# Refining a nanobody against a DUF5615 family PIN-like protein

The target was a DUF5615 family PIN-like protein from Halorutilus salinus, possibly a single domain of it.

Target sequence: MGFVADEHVPSAVINALRSKGYNVLHAPEVYAQGDDDPELLQNCAKDGRVLLTNDRDFVRLADEKEHSGVIIYTDQKRPPREVLRAVIRIDDAYSGNLKNRTVWLGGWV

Starting nanobody (VHH) sequence: QVQLQESGGGLVQAGGSLRLSCAASGSVFSIVGAGWYRQAPGKQRELVAHSAPGRAPEYADSVKGRFTISRDNAKNTVYLQMNSLKPEDTAVYYCNAVIRDYSGRYNDYWGQGTQVTVSS

Predicted starting complex, target first:
Amino acid sequence: MGFVADEHVPSAVINALRSKGYNVLHAPEVYAQGDDDPELLQNCAKDGRVLLTNDRDFVRLADEKEHSGVIIYTDQKRPPREVLRAVIRIDDAYSGNLKNRTVWLGGWV
Amino acid sequence: QVQLQESGGGLVQAGGSLRLSCAASGSVFSIVGAGWYRQAPGKQRELVAHSAPGRAPEYADSVKGRFTISRDNAKNTVYLQMNSLKPEDTAVYYCNAVIRDYSGRYNDYWGQGTQVTVSS
């Protein structure tokens, strides 16, 4: 399961995912400056990657468009290793395939 | 179709130096971001150093002032200069890089790792 972390995901979360061997792109490094939320979701879908975000606005966008998965985590005080543990459990439960699914990370902590 | 190959690991005495290299080959238009991670036996893999465009390099606290990440874009190679090595630096070191290919697509890749062993 590959990821795109949006611009607001802390580097500590990105590094925790990479430390477990996950493939992670950080959106500001690879996508055009000024991309809005629909463009970001579209880019993730083109790359077959799950969007990791703390922005609830993606819930509505994910209902409107086909995508490769969205994981929402809104509690930014959550330790990075708890985020990682939840991601591992989600990955296992869906066998690495979150196509057209929106998953709330907090339910997997 | 990109491959990362680490080299430069080995056995070194405490206080010594090593320079690790990570060469990217295949469909490599450019290296966007790159980092070094390490894993000691029985421990989790941890970030050592990361370089991204337009930002200062990031280092683990345990290596600040001793290690330097750099790269040579003409050779598609990322380096880790490791000075004042300590036994606790003993680990397998892995390269991770975000690569733009000749089709304009971005992907990230891992190397297979290179062993660094620091003896007392």
């Amino acid at each position: 399961m590959g990821f795109v972390a949006d611009e607001h995901v802390p580097s500590a979360v990105i590094n925790a995912l990479r430390s477990k061997g996950y493939n992670v792109l950080h959106a500001p490094e690879v996508y055009a400056q000024g991309d809005d939320d629909p463009e970001l979701l579209q880019n993730c879908a083109k790359d077959g990657r799950v969007l990791l975000t703390n922005d609830r606005d993606f819930v509505r966008l994910a209902d409107e468009k086909e995508h490769s998965g969205v994981i929402i985590y809104t509690d930014q005080k959550r330790p990075p290793r708890e985020v990682l543990r939840a991601v591992i459990r989600i990955d296992d439960a869906y066998s690495g395939n979150l196509k057209n699914r929106t998953v709330w990370l907090g339910g997997w902590v | 179709q990109v491959q990362l190959q680490e080299s430069g690991g080995g056995l070194v005495q405490a206080g010594g130096s090593l320079r690790l290299s990570c060469a990217a080959s295949g469909s490599v238009f450019s290296i966007v971001g790159a980092g070094w991670y390490r894993q000691a036996p029985g421990k989790q893999r941890e970030l050592v150093a990361h370089s991204a465009p337009g930002r200062a390099p990031e280092y683990a606290d345990s290596v600040k002032g001793r290690f330097t990440i750099s790269r040579d874009n003409a050779k598609n190679t990322v380096y880790l200069q490791m000075n004042s090595l300590k036994p606790e630096d003993t680990a397998v070191y892995y390269c991770n890089a975000v690569i733009r290919d000749y089709s304009g697509r971005y992907n990230d890749y891992w190397g297979q790792g290179t062993q660094v062993t620091v003896s007392s």

The site on the target included helical residues (Ser11, Asn15, Arg18, Ser19, Glu29, Val30, Asp47), a strand (Val24 to His26) and loop residues such as Asn23 and Arg49. Numbering here is sequential along each chain and follows no antibody scheme.

Each step made one substitution in the baseline, the best binder so far. All structures, and every gain, loss or neutral result, were computational estimates rather than measurements.

## Step 1: V32N

Asparagine replaced Val32 in the binder's CDR1, which rested against the target's Glu29. The variant ranked worse and was dropped. It could not be placed reliably on the target, so the loss of a useful nonpolar contact was only a possible explanation.

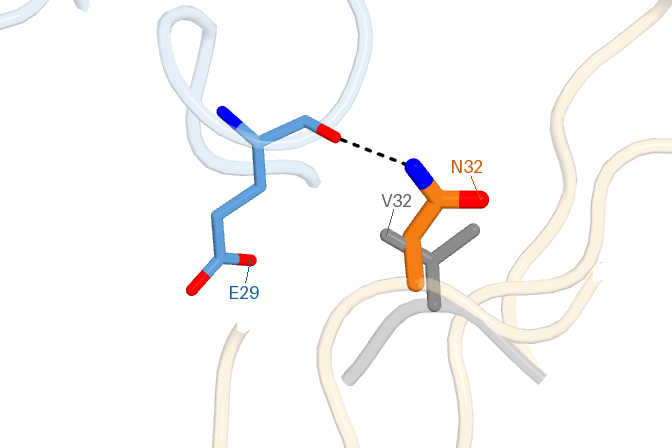
V32N beside target Glu29, with the old side chain in gray, the new one in orange and the target's residues in blue. These views use one predicted model apiece and draw its polar contacts as dashes; a bond that most other predictions lack is treated as absent in the text.

## Step 2: A52R

Ala52 in CDR2, which only grazed the target's Glu29, became arginine. This scored below the baseline and was set aside. Although arginine can pair with glutamate, no dependable model emerged to show such a pairing; the side chain may have been too large.

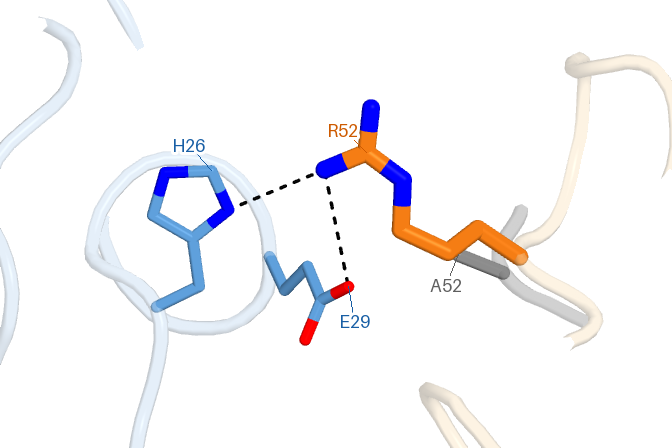
A52R with target His26 and Glu29.

## Step 3: Y106R

In CDR3, Tyr106 lay against the target's Val30 and was changed to arginine. The substitution was expected to reduce affinity and was not kept. The binding geometry was uncertain, but a charged group would plausibly be a poor partner for valine.

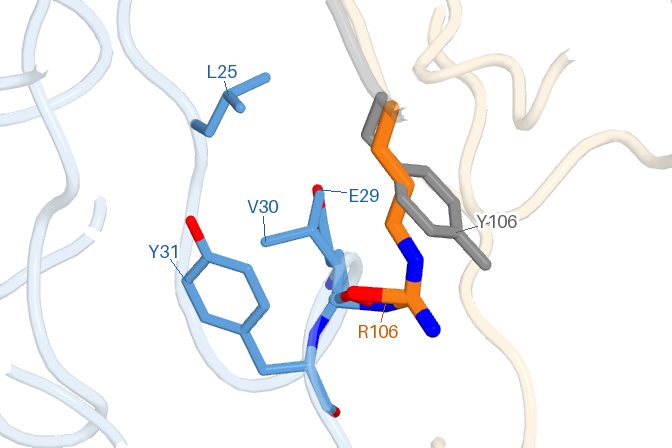
Y106R with target Leu25, Glu29, Val30 and Tyr31.

## Step 4: N107T

Threonine replaced CDR3's Asn107, which made only glancing contact with the target's Leu25 and Arg49. The two designs ranked about level, so asparagine stayed. Threonine brushed the same residues just as lightly, which probably explained the indifference.

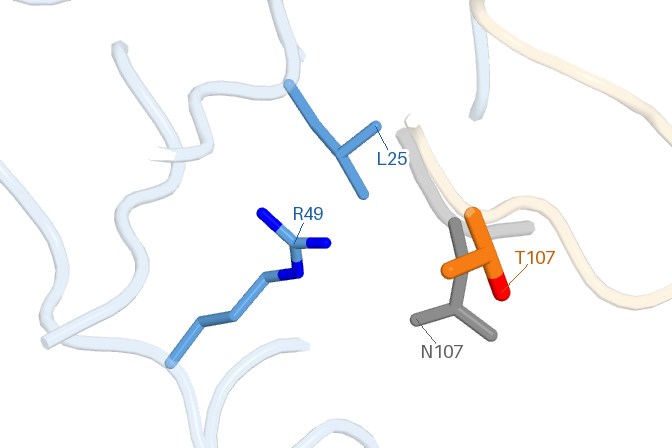
N107T with target Leu25 and Arg49.

## Step 5: R105Y

Arg105 in CDR3, which formed a salt bridge with the target's Asp47, was exchanged for tyrosine. The result ranked worse, and arginine was retained. No trustworthy complex was predicted, but neutral tyrosine cannot form a salt bridge, a likely source of the loss.

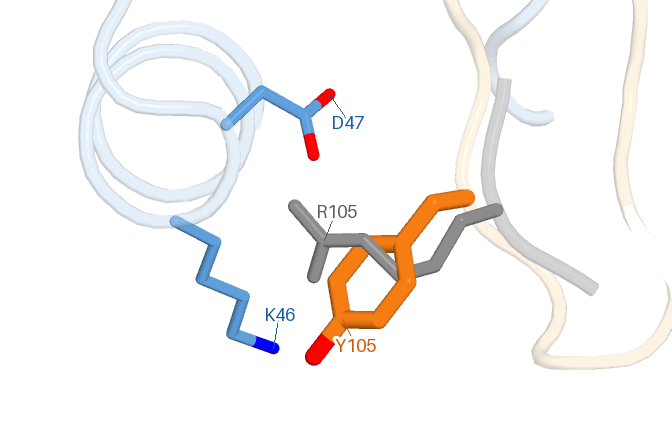
R105Y, laid onto the earlier design's pose, with target Lys46 and Asp47.

## Step 6: Y106P

The binder's Tyr106, in contact with the target's Val30, was next changed to proline. This variant scored above the baseline and replaced it. Pro106 nestled against both Leu25 and Val30 of the target, and the binder's Arg100 gained a hydrogen bond to the Val30 backbone. The compact nonpolar ring probably suited this hydrophobic patch, and by restricting the backbone it may also have helped position the rest of CDR3.

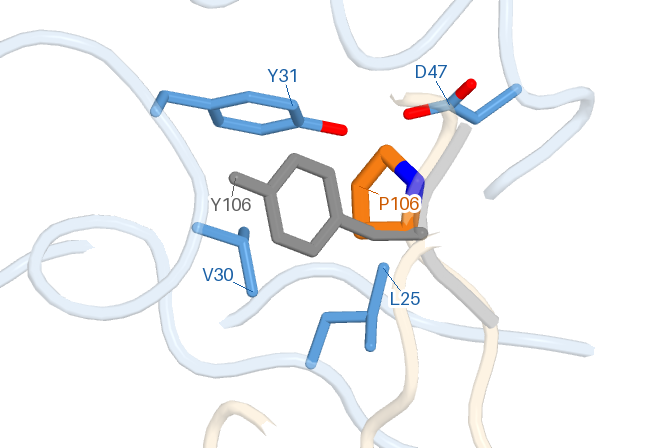
Y106P with target Leu25, Val30, Tyr31 and Asp47.

## Step 7: V32N

With Pro106 in place, asparagine was again substituted for Val32, which still leaned on the target's Glu29. Affinity was expected to fall, so valine stayed. The contacts could not be assigned, but a loss in both backgrounds suggested a preference local to this position.

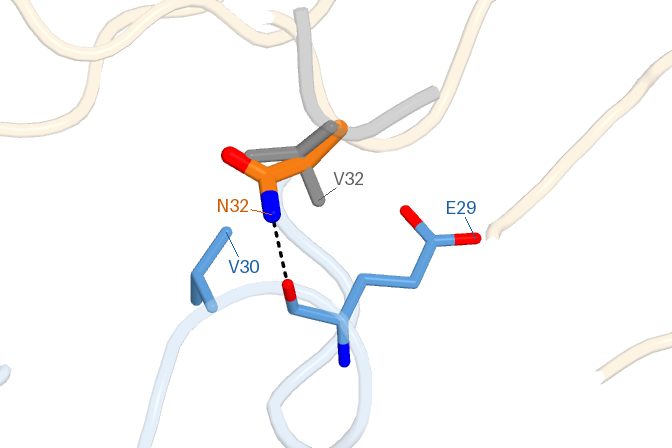
V32N with target Glu29 and Val30.

## Step 8: P106L

Leucine replaced the binder's Pro106, which covered the target's Leu25 and Val30. It ranked far worse and was discarded. No reliable arrangement was found for the complex. Since leucine is also nonpolar, hydrophobicity alone seemed unlikely to account for proline's advantage.

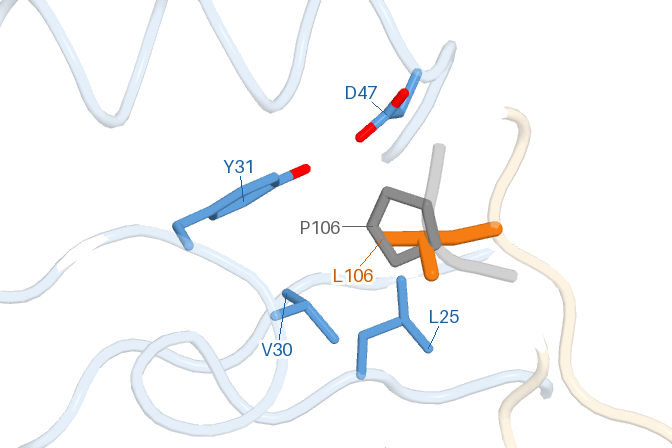
P106L with target Leu25, Val30, Tyr31 and Asp47.

## Step 9: A52I

The binder's Ala52, still only just reaching the target's Glu29, became isoleucine. The variant scored below the baseline and was not adopted. Its placement was unresolved, though losses with both arginine and isoleucine hinted at limited room.

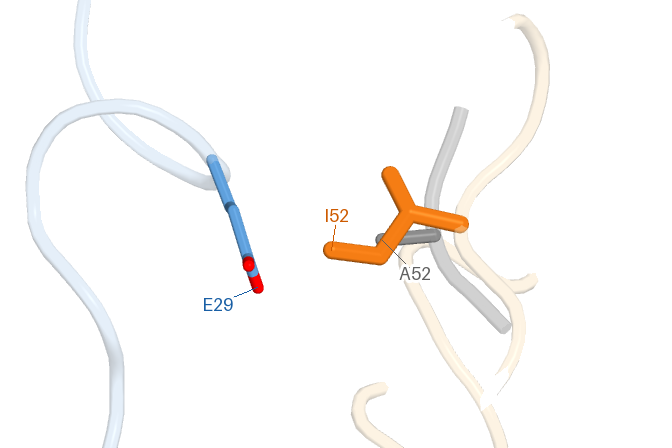
A52I with target Glu29.

## Step 10: P106T

Threonine took the place of Pro106, the binder's contact with the target's Leu25 and Val30. This was expected to reduce affinity sharply, and proline remained. The model gave no firm contacts. Like the other alternatives tried here, threonine lacks proline's backbone constraint, which supported the idea that loop shape mattered.

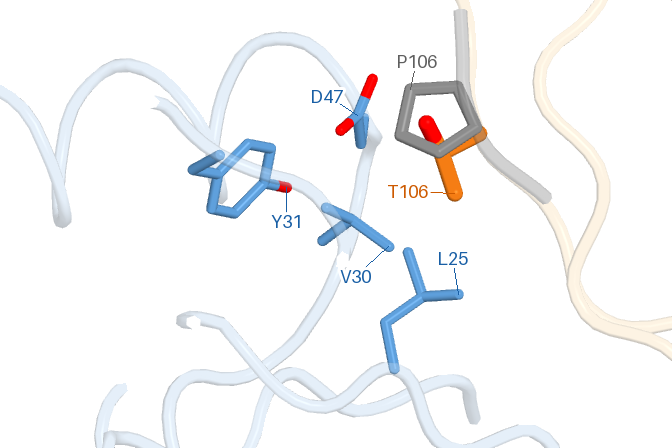
P106T, laid onto the earlier design's pose, with target Leu25, Val30, Tyr31 and Asp47.

## Step 11: R100K

Arg100 in CDR3, hydrogen-bonded to the backbone of the target's Val30, was changed to lysine. Lysine ranked worse and was rejected. Its position on the target was uncertain, but the charge was conserved, so arginine's reach or its flat guanidinium group was probably important.

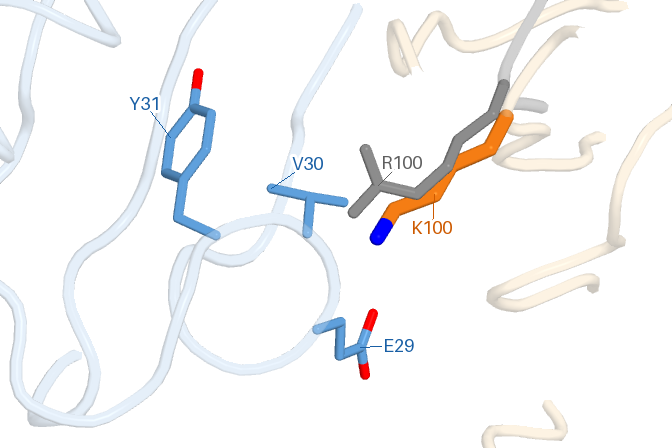
R100K with target Glu29, Val30 and Tyr31.

## Step 12: H50E

Glutamate replaced His50 in CDR2, a hydrogen-bond partner of the target's Arg18. The variant scored about the same as the baseline, which was kept. Glu50 formed a salt bridge with Arg18 and the binder's Pro53 met the target's Glu29, but the binder's Glu58 lost its hydrogen bond to the target's Asn15. These changes may have cancelled out, a reason to judge any new salt bridge together with its surroundings.

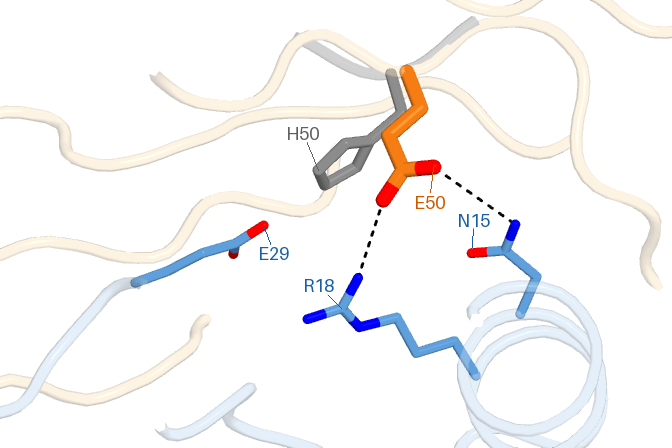
H50E with target Asn15, Arg18 and Glu29.

## Step 13: G33A

Gly33 in CDR1, which had no consistent contact with the target, became alanine. The substitution was expected to enhance affinity and joined Y106P in the baseline. Ala33 only skimmed the target's Glu29, too little to explain the gain. Alanine allows fewer backbone conformations than glycine, so it may have steadied the loop.

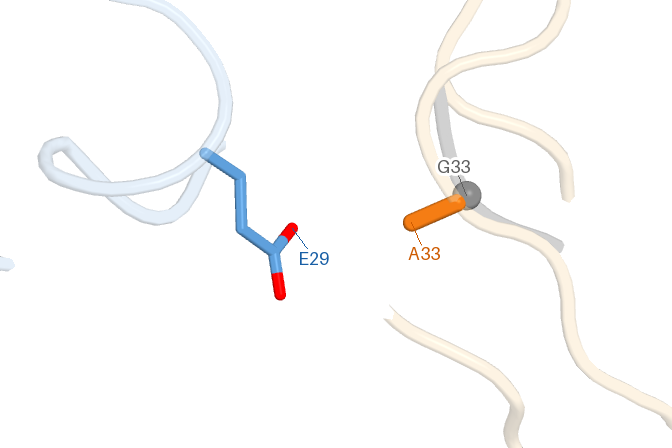
G33A with target Glu29.

## Step 14: D108L

Leucine replaced Asp108 in CDR3. The aspartate had hydrogen-bonded to the target's Asn23 through both backbone and side chain, and lay against Asn23 and Leu25. It also made a hydrogen bond to the target's Val24 backbone and a salt bridge with Arg49.

The variant ranked better and became the baseline. Leu108 kept the backbone hydrogen bond to Asn23 and settled against the target's Arg18 and Asn23. Elsewhere in the binder, Tyr37 shifted its packing from the target's Arg18 to Ser19, Leu47 made contact with Asn15, Glu58 gained a hydrogen bond to Ser11, and His50 lost its bond to Arg18.

Burying a carboxylate means stripping away its water, a cost that aspartate's polar contacts may not have repaid. Leucine could avoid that cost while fitting against the nonpolar parts of polar side chains.

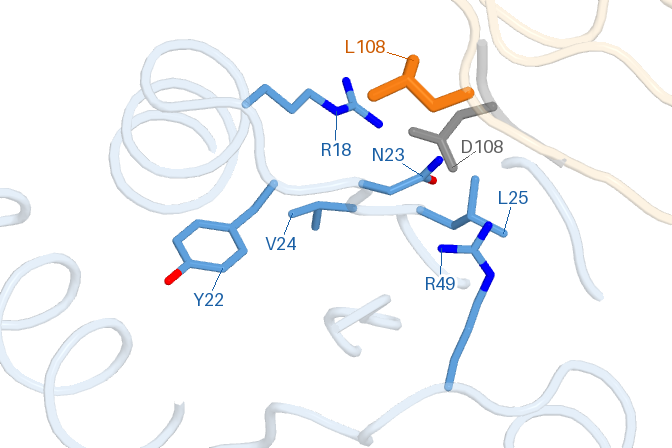
D108L with target Arg18, Tyr22, Asn23, Val24, Leu25 and Arg49.

## Step 15: A52I

The binder's Ala52 now sat closely against the target's Glu29, and isoleucine was tried there again. It scored far below the baseline and was dropped. Ile52 still contacted Glu29, as the binder's Ala33 now did more fully. However, the binder's Glu58 lost its hydrogen bond to Asn15, and Arg105 lost both its salt bridge with Asp47 and its hydrogen bond to that target residue's backbone. The added bulk may have displaced the binder enough to break distant contacts.

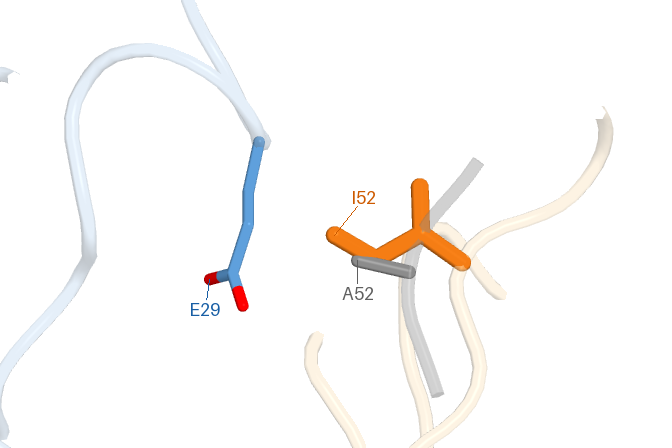
A52I with target Glu29.

## Step 16: L108I

The binder's Leu108, which touched the target's Arg18 and Asn23 and hydrogen-bonded to Asn23 through its backbone, became isoleucine. The isomer ranked worse, so leucine stayed. Ile108 touched the same residues but lacked the hydrogen bond. The binder's Tyr37 regained contact with Arg18, while Arg105 lost its bond to the target's Asp47 backbone. Branching closer to the main chain probably disturbed the alignment of CDR3.

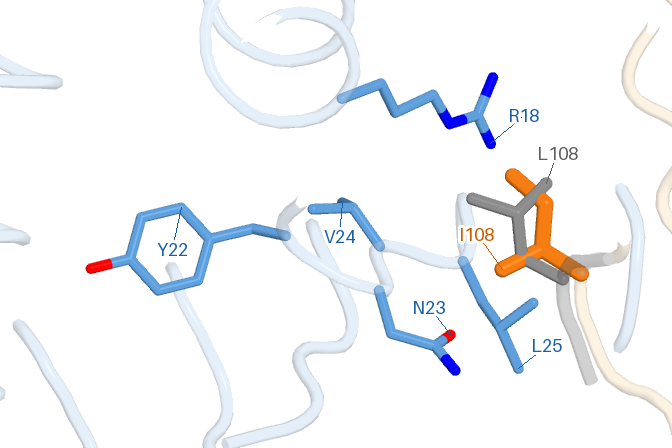
L108I with target Arg18, Tyr22, Asn23, Val24 and Leu25.

## Step 17: R100Y

Tyrosine replaced the binder's Arg100, still bonded to the backbone of the target's Val30. A large drop in affinity was expected, and arginine was kept. Tyr100 preserved the hydrogen bond, and the binder's Ala33 pressed closer to the target's Glu29. Yet the binder lost Val32's contact with Glu29, Glu58's hydrogen bond to Asn15 and Arg105's salt bridge with Asp47. Accommodating the rigid ring may have strained the wider interface.

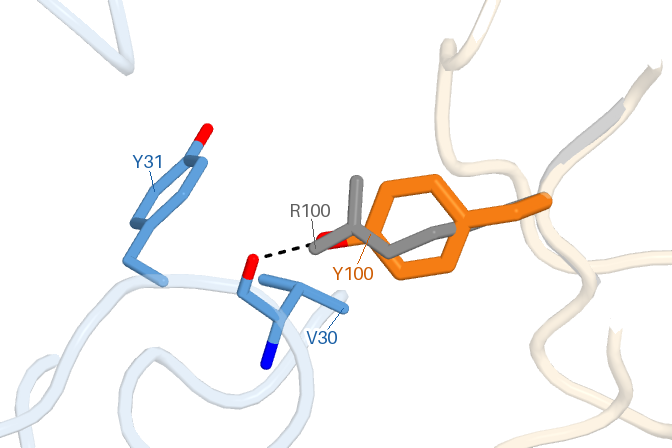
R100Y with target Val30 and Tyr31.

## Step 18: R55K

Arg55 in CDR2, in faint contact with the target's His26 and Glu29, was changed to lysine. The ranking was essentially unchanged, and the baseline stood. Lys55 grazed only His26, consistent with a peripheral position that contributed little.

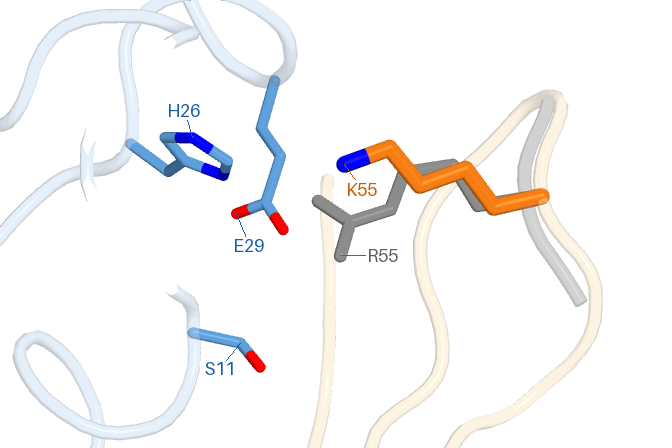
R55K with target Ser11, His26 and Glu29.

## The final design: G33A/Y106P/D108L

The best design was G33A/Y106P/D108L. It ranked far better than the starting nanobody, and its interface was predicted with moderate confidence.

Final sequence: QVQLQESGGGLVQAGGSLRLSCAASGSVFSIVAAGWYRQAPGKQRELVAHSAPGRAPEYADSVKGRFTISRDNAKNTVYLQMNSLKPEDTAVYYCNAVIRDYSGRPNLYWGQGTQVTVSS

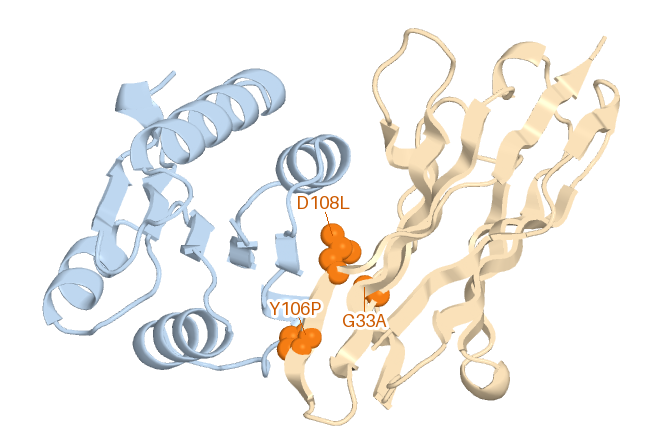
The whole final complex, with the target in pale blue, the binder in pale orange and the G33A/Y106P/D108L side chains as orange spheres.

## What this target wants from a binder

In CDR3, the predictions favored nonpolar side chains of particular shapes: Pro106, together with Val98, at the target's Leu25 and Val30 patch, and Leu108 against Arg18 and Asn23 with its backbone hydrogen bond intact. They also favored arginine at binder positions 100 and 105, reaching the target's Val30 backbone and Asp47 respectively. Around the target's Glu29, they preferred the binder's small nonpolar Val32, Ala33 and Ala52.

The binder's framework residues Tyr37, Arg45, Leu47 and Trp110, with Glu58 in CDR2, covered the target's helix from Ser11 to Ser19, although none was varied. In the final model, the binder's His50 and Asn107 hydrogen-bonded to Glu29 and Arg49 respectively; each had tolerated a substitution in an earlier baseline, as Arg55 did in the final one.

The predictions argued against bulk at binder position 52, asparagine at 32, isoleucine in place of Leu108, and every replacement tried for Arg100, Arg105 or Pro106. Matching charge or hydrophobicity alone was not enough: the favored side chains also appeared to suit the loop's shape and preserve contacts across the site.